# A nanobody against a PTS sugar transporter subunit IIB

A protein surface without charged side chains offers no salt bridges, so a binder must rely on close fit and well-placed hydrogen bonds. This was the problem posed by a site on the PTS sugar transporter subunit IIB from Bacillota, where small residues and hydroxyl groups lie among a few larger hydrophobic side chains. All structures were computed, and every effect on binding reflects a model's assessment of the predicted interface rather than a measurement.

Target sequence: MKPTILVCCASSVATSTIVAGKVREILDDQGFDVEVIQSSFAEMNSKIEMRHPCLIMVTGAVSTPEDIPALVATPFLTGIGKEAIIEKMCEIVGQAVAGK

Starting nanobody: QVQLQESGGGLVQPGGSLRLSCAASGSEHEIYYIGWYRQAPGKQREPVAISILGLPNLYAEPVKGRFTISRDNAQNKVYLQMNSLKPEDTAVYYCWLLDEETGEESWGQGTQVTVSS

Backbone model:
Amino acid sequence: MKPTILVCCASSVATSTIVAGKVREILDDQGFDVEVIQSSFAEMNSKIEMRHPCLIMVTGAVSTPEDIPALVATPFLTGIGKEAIIEKMCEIVGQAVAGK
Amino acid sequence: QVQLQESGGGLVQPGGSLRLSCAASGSEHEIYYIGWYRQAPGKQREPVAISILGLPNLYAEPVKGRFTISRDNAQNKVYLQMNSLKPEDTAVYYCWLLDEETGEESWGQGTQVTVSS
């Protein structure tokens, strides 16, 4: 019964692979047991329907459902604003683990 | 293979301005991630300003309010307008591109910016 994080990129899974790797590393270090899955923007809505993620992380401009928290994860690619995005990610995941 | 060519570096007095330019060529895809990093002597390379297509520009905290990144998608160029320059801005400035399709990074050769009296 572990929460699922969906990491999405625009046209291929290359940048979402980089982001997913960093997400797994950080959350494991914080002691969270989560599943991280990847998608392109084209497949995003199908993955949401099938997997019901607690958090969506995107590497570009895309519309996401209002009822699921979403974060722009480009700080993991650029190095700008990483601390803030890590804090928000851990807060959302911690709430999902506690309130599931 | 993407090639990046920087220009516009130089020597300037504190409080002065410079505009860096980077031309990207050889990209077969729309350029999503492009921007500027810098490396001062004895320090690690650090991000400065990043343009991501369709998203707000990102700025490192030390340069917010002083530097402005902009892009010309028709010409595949990115610019860094640097105002109110300080001695601590002295560094080699590198153009950076991340290919969204492959995840591959590309770097320019760098352009020196020196802020000194």

Residues are numbered sequentially along each chain, not by an antibody scheme. All changes were made in the binder, each trial starting from the running best and being compared with it.

## CDR2 and the target's Thr74–Ile80 segment

The first trial combined G54D, L58E and T102S. In CDR2, Leu58 had rested against the target's Thr78 and Ile80 and Gly54 had grazed its Ala61, while Thr102 in CDR3 had brushed its Ala14. The predicted effect was strongly positive, and this variant became the running best. Glu58 hydrogen-bonded to the target's Thr74 and Thr78 while still lying against Ile80, whereas Asp54 and Ser102 remained peripheral. A carboxylate suits neighbouring hydroxyl groups, although this trial alone could not assign the credit.

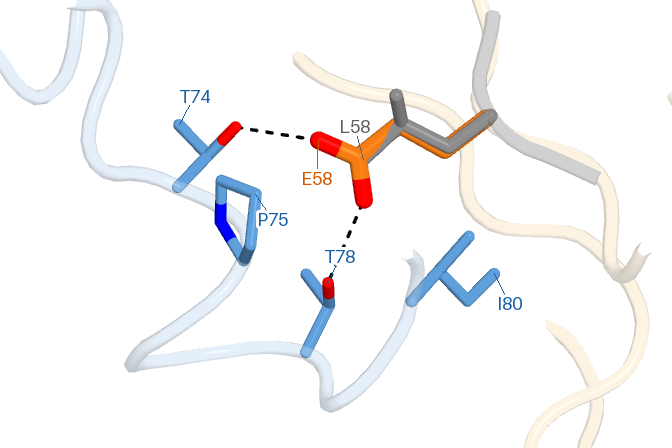
L58E beside the target's Thr74, Thr78 and Ile80, with the old side chain in gray, the new one in orange and target residues in blue. In every panel, a dashed line is a polar contact in that particular model; a bond that most other predictions lack is treated as absent in the text.

The second trial made D54E, at the edge of the target's Ala61, and E58Y, replacing the partner of those threonines. By the model, the variant was far less likely to bind. It could not be placed reliably on the target, so loss of the carboxylate at position 58 was only a possible cause.

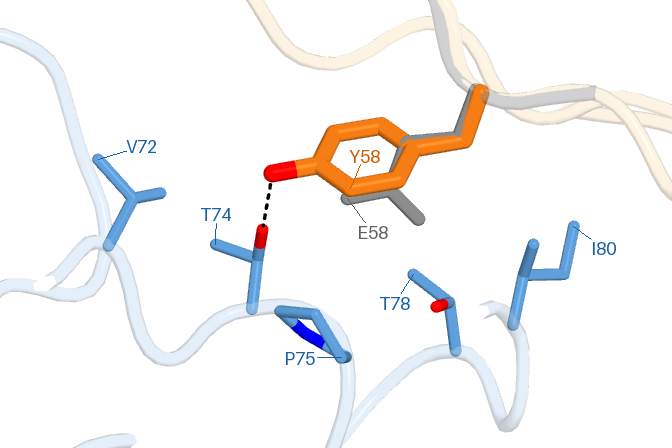
E58Y with the target's Thr74, Thr78 and Ile80.

In the third trial, E58L alone reversed the change at the residue bridging the target's Thr74 and Thr78. This was predicted to weaken binding greatly. Leucine again lay against Thr78 and Ile80 but could not form the hydrogen bonds, which suggested that they accounted for much of the first trial's gain.

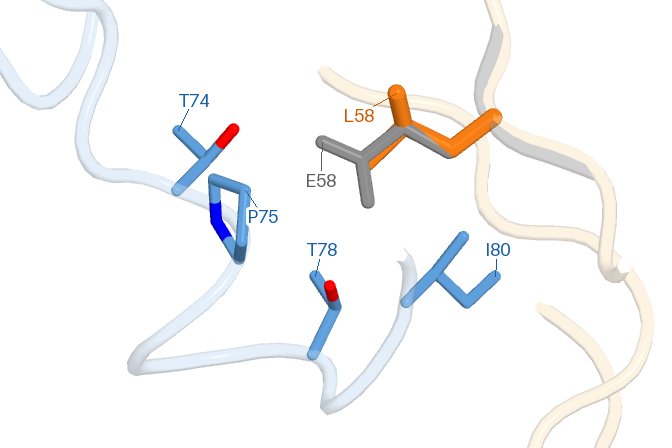
E58L with the target's Thr74, Thr78 and Ile80.

## The CDR loops around the target's Ala10, Ala14 and Ala61

The fourth trial paired Y32S, removing a CDR1 ring that leaned on the target's Ala10, with S102H at the fringe of its Ala14. Predicted binding was essentially unchanged, and the running best was kept. Ser32 had no stable contact and His102 stayed marginal, but the binder's Tyr33 gained contact with the target's Thr74 and Thr78. The ring at position 32 appeared dispensable.

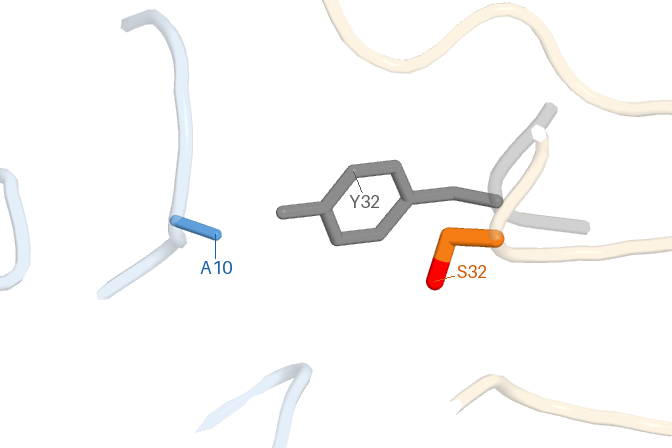
Y32S beside the target's Ala10.

L55F and E101V followed in the fifth trial. Leu55 in CDR2 had covered the target's Gly60 and Ala61, and Glu101 in CDR3 only skimmed its Ala14 in the running best. The pair was expected to hurt binding. Phe55 kept the leucine's contacts and extended to Val72 and Thr74, while Val101 lightly touched Ser12 and Ala14. Broader contact was evidently not enough, and neither change could be blamed individually.

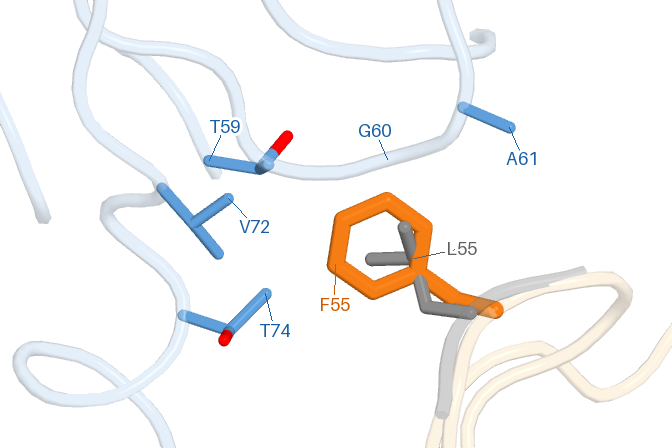
L55F with the target's Gly60, Ala61, Val72 and Thr74.

The sixth trial, Y32F, took the hydroxyl from the ring beside the target's Ala10. The predicted effect was neutral, and the change was not adopted. Phe32 still met Ala10, now joined by the binder's Glu100, so the hydroxyl probably contributed little.

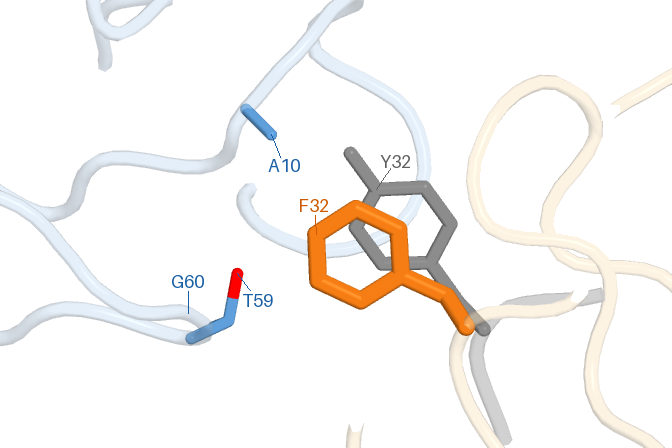
Y32F with the target's Ala10, Thr59 and Gly60.

The seventh trial replaced the same tyrosine through Y32P and added G103R, where a CDR3 glycine had just reached the target's Ala14 and Ile18. Here the predicted effect was strongly negative. Pro32 made no lasting contact, Arg103 lay on Ala14, and the binder's Tyr33 gained contact with Thr74. Since serine had been tolerated at position 32, proline's backbone constraint or arginine's bulk seemed a likelier cause than the missing ring.

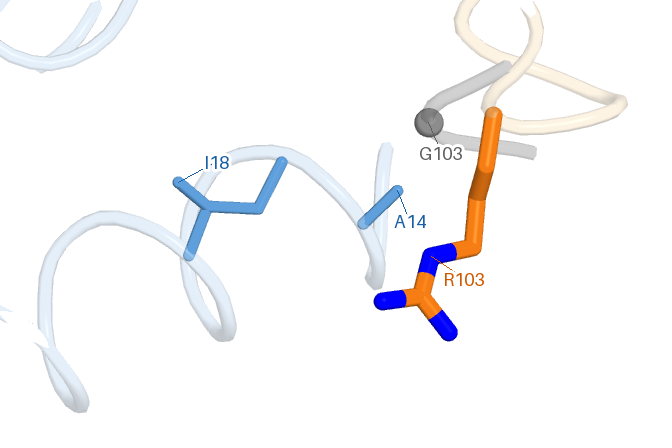
G103R with the target's Ala14 and Ile18.

The eighth trial brought together L55A, L98V and E100N. Leu55 had contacted the target's Gly60 and Ala61, Leu98 in CDR3 had pressed on its Leu77, and Glu100 had sat loosely by Cys9, Ala10, Ser11, Ala14 and Thr15. The combination was predicted to weaken binding severely. No dependable binding mode emerged, perhaps because side chains were shortened across the interface at once.

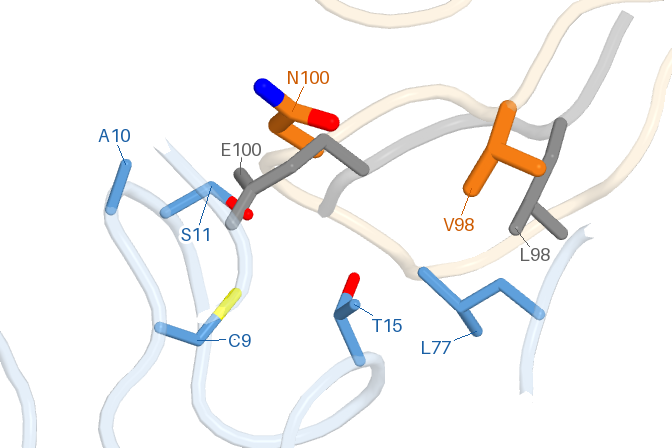
E100N and L98V with the target's Ala10, Ser11, Thr15 and Leu77.

The ninth trial introduced only L55H, over the target's Gly60 and Ala61. The model made this variant much less likely to bind. His55 retained Gly60 but lost Ala61, and the hydrogen bond from the binder's Tyr33 to the backbone of the target's Thr59 disappeared. A flat, polar ring probably fitted this loop less well than leucine and disturbed its neighbour.

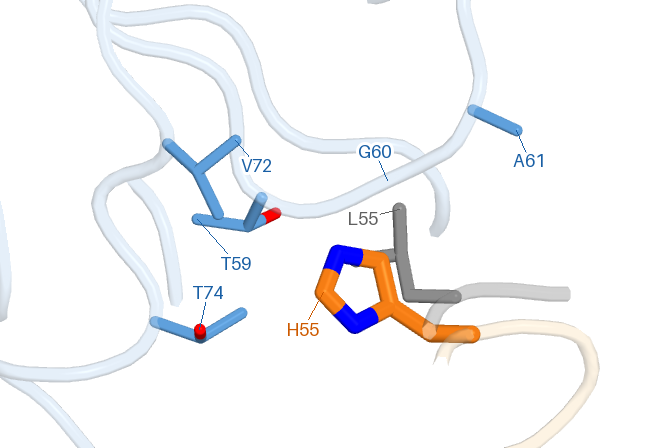
L55H with the target's Thr59, Gly60 and Ala61.

In the tenth trial, L55F and G103R were combined, altering the residues facing the target's Gly60–Ala61 loop and its Ala14 and Ile18. They were expected to hurt binding badly. The complex was too uncertain to interpret, although each change had already appeared in an unfavourable variant.

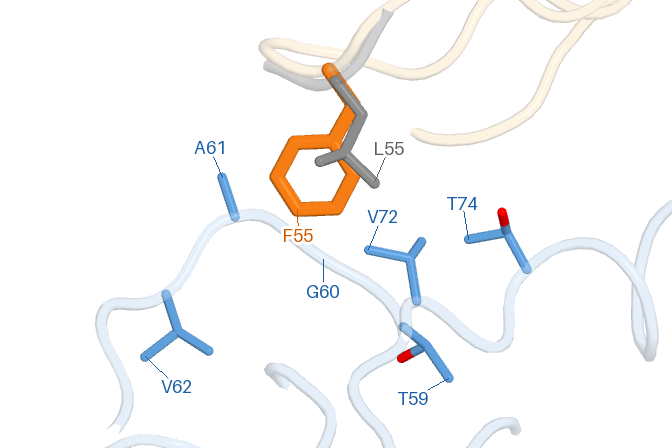
L55F, laid onto the earlier design's pose, with the target's Gly60, Ala61, Val72 and Thr74.

## The surface around the target's Leu77 and Thr78

The eleventh trial comprised I50W, Y59V and L98F. The binder's Ile50 had sat against the target's Thr78, its Tyr59 had grazed Ile80, and its Leu98 had met Leu77. The predicted effect was heavily negative. With no credible arrangement to inspect, crowding by the new aromatic rings remained a conjecture.

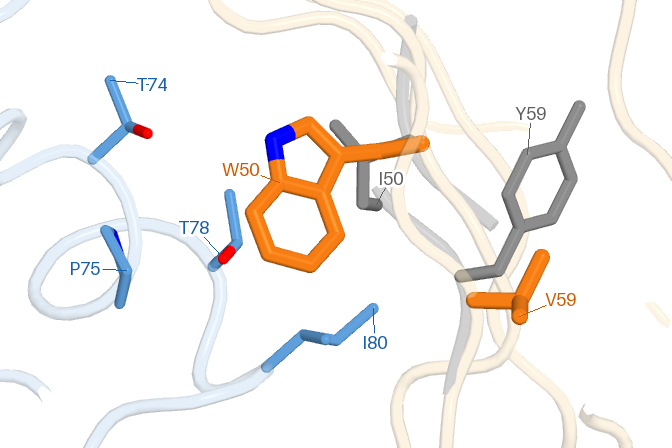
I50W and Y59V with the target's Thr74, Thr78 and Ile80.

The twelfth trial made Y33Q and I50S. Tyr33 in CDR1 had hydrogen-bonded to the backbone of the target's Thr59 and leaned on its Leu77, while Ile50 covered its Thr78. Binding was predicted to weaken sharply. The model found no convincing complex, plausibly because smaller polar residues could not replace the hydrophobic surface removed.

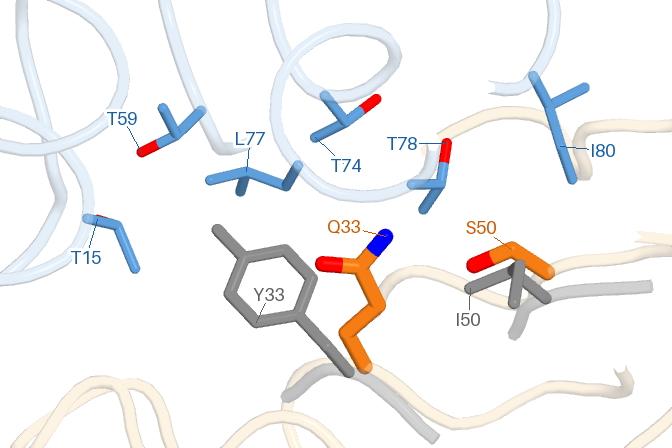
Y33Q and I50S with the target's Thr59, Leu77 and Thr78.

L98D, the thirteenth trial, exchanged the leucine facing the target's Leu77 for an acid. By the model, binding became far less likely. Asp98 scarcely reached Leu77, and a new backbone hydrogen bond from the binder's Glu100 to the target's Thr15 did not compensate. A short, charged side chain was presumably costly beside this hydrophobic residue.

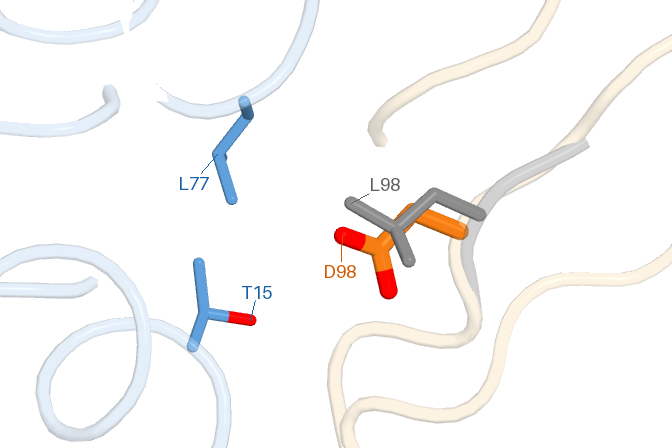
L98D with the target's Thr15 and Leu77.

The fourteenth trial, Y32H with L98H, replaced residues resting on the target's Ala10 and Leu77, respectively. Predicted binding stayed about level, and the running best stood. His32 had no consistent partner, but His98 hydrogen-bonded to the target's Thr15, as did the backbone of the binder's Glu100. Histidine may have traded hydrophobic contact for a polar one of similar value.

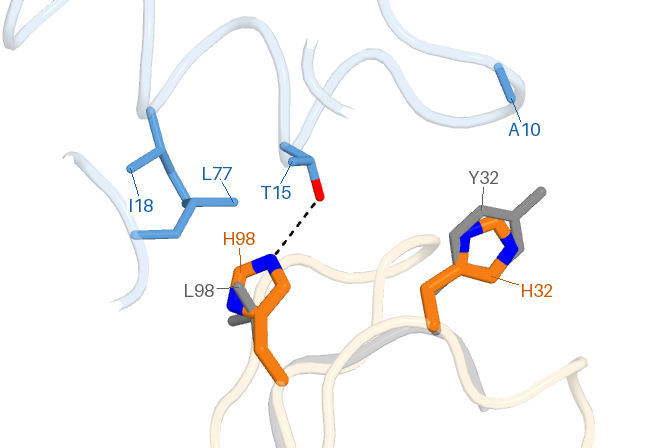
L98H and Y32H with the target's Ala10, Thr15 and Leu77.

The fifteenth trial combined L55S, W96Y and G103W. Leu55 had covered the target's Gly60 and Ala61, Trp96 in CDR3 had skirted its Leu77 and Thr78, and Gly103 had bordered its Ala14 and Ile18. The set was expected to hurt binding greatly. No trustworthy structure resulted, though the outcome agreed with earlier trials that replaced Leu55 or put a large residue at position 103.

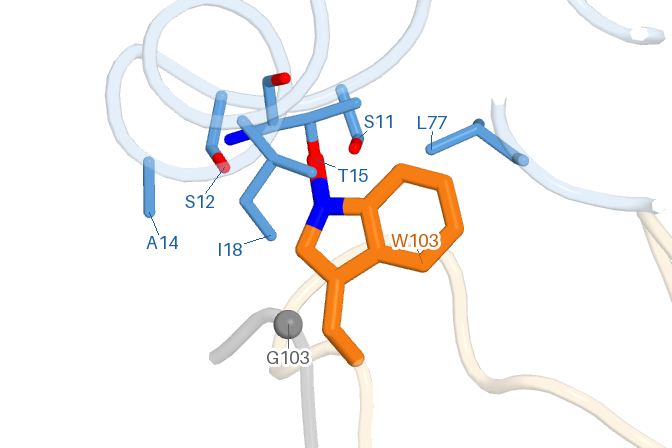
G103W with the target's Ala14, Thr15 and Ile18.

In the sixteenth trial, L98V alone shortened the side chain touching the target's Leu77. The predicted effect was negative. Val98 lost Leu77 and only brushed Thr15. Hydrophobicity was apparently insufficient without the reach to engage either residue.

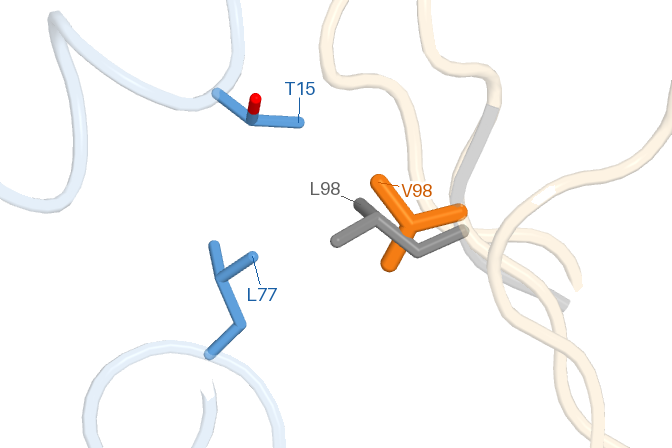
L98V with the target's Thr15 and Leu77.

## The rim of the interface

The seventeenth trial, I31L, concerned a CDR1 residue with no regular target contact. It was predicted to strengthen binding and was carried into the running best. Leu31 also stayed clear of the target, but the binder's Tyr33 gained contact with the target's Thr15, and its Glu100 with Ala10. The benefit was probably indirect, perhaps through a shift in the loop.

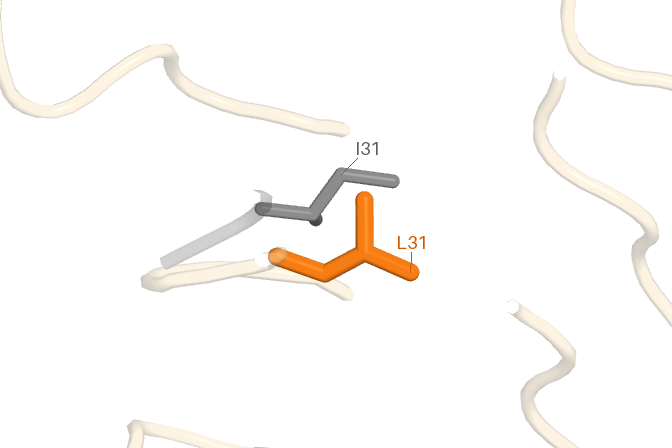
I31L, with no target residue close enough to be drawn.

The eighteenth trial, G103A, added a methyl group where glycine had grazed the target's Ala14 and Ile18. The model indicated no appreciable difference in binding, and glycine was retained. Ala103 settled against Ala14, while the binder's Tyr33 lost Thr15, so gain and loss may have cancelled.

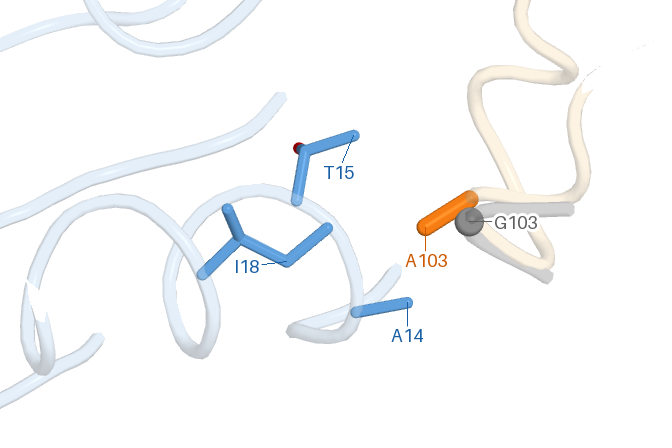
G103A with the target's Ala14, Thr15 and Ile18.

The nineteenth trial paired L53V in CDR2 with D99R in CDR3, where the old residues had lightly touched the target's Ala61 and Thr15, respectively. The pair was expected to help binding and became the running best. Val53 and Arg99 kept the same faint contacts, which left the gain unexplained and attributable to neither alone.

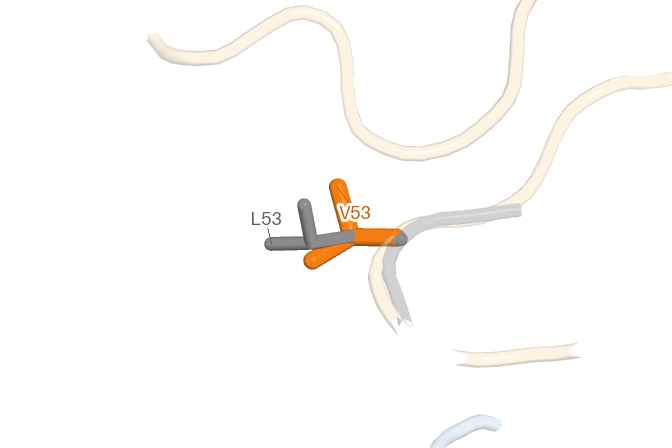
L53V, with no target residue near enough to be shown.

## The interface as a whole

That variant was the best overall, carrying I31L, L53V, G54D, L58E, D99R and T102S. Its interface was modelled with confidence, and it was predicted to bind far better than the starting nanobody.

Final nanobody: QVQLQESGGGLVQPGGSLRLSCAASGSEHELYYIGWYRQAPGKQREPVAISIVDLPNEYAEPVKGRFTISRDNAQNKVYLQMNSLKPEDTAVYYCWLLREESGEESWGQGTQVTVSS

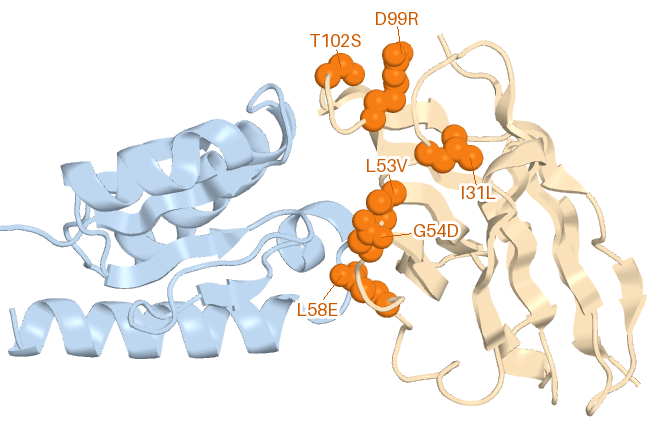
The whole final complex, with the target in pale blue, the binder in pale orange and side chains that differ from the start as orange spheres.

The predictions favoured a carboxylate at binder position 58, hydrogen-bonded to the target's Thr74 and Thr78, amid fitted hydrophobic contacts. These came from Leu55 on the target's Gly60 and Ala61, Ile50 on Thr78 and Leu98 on Leu77, although a histidine bonding to Thr15 appeared an acceptable alternative at position 98. The binder's Tyr33 supplied both a ring against Thr15 and Leu77 and hydrogen bonds to Thr59, while Glu100 and the backbone of Glu101 engaged the target's Ala10–Ser12 loop. The binder's Tyr37, Pro47, Ile52 and Trp96 completed the contact along the target's Thr74–Ile80 segment, but none was tested alone.

Binder position 32 accepted several side chains, and rim positions offered predicted gains without new contacts of their own. The predictions argued against leucine at position 58, histidine at 55, and aspartate or valine at 98. Less firmly, because the changes came in combinations, they disfavoured replacing Tyr33 or Ile50, other substitutions of Leu55, proline at 32 and bulky residues at 103.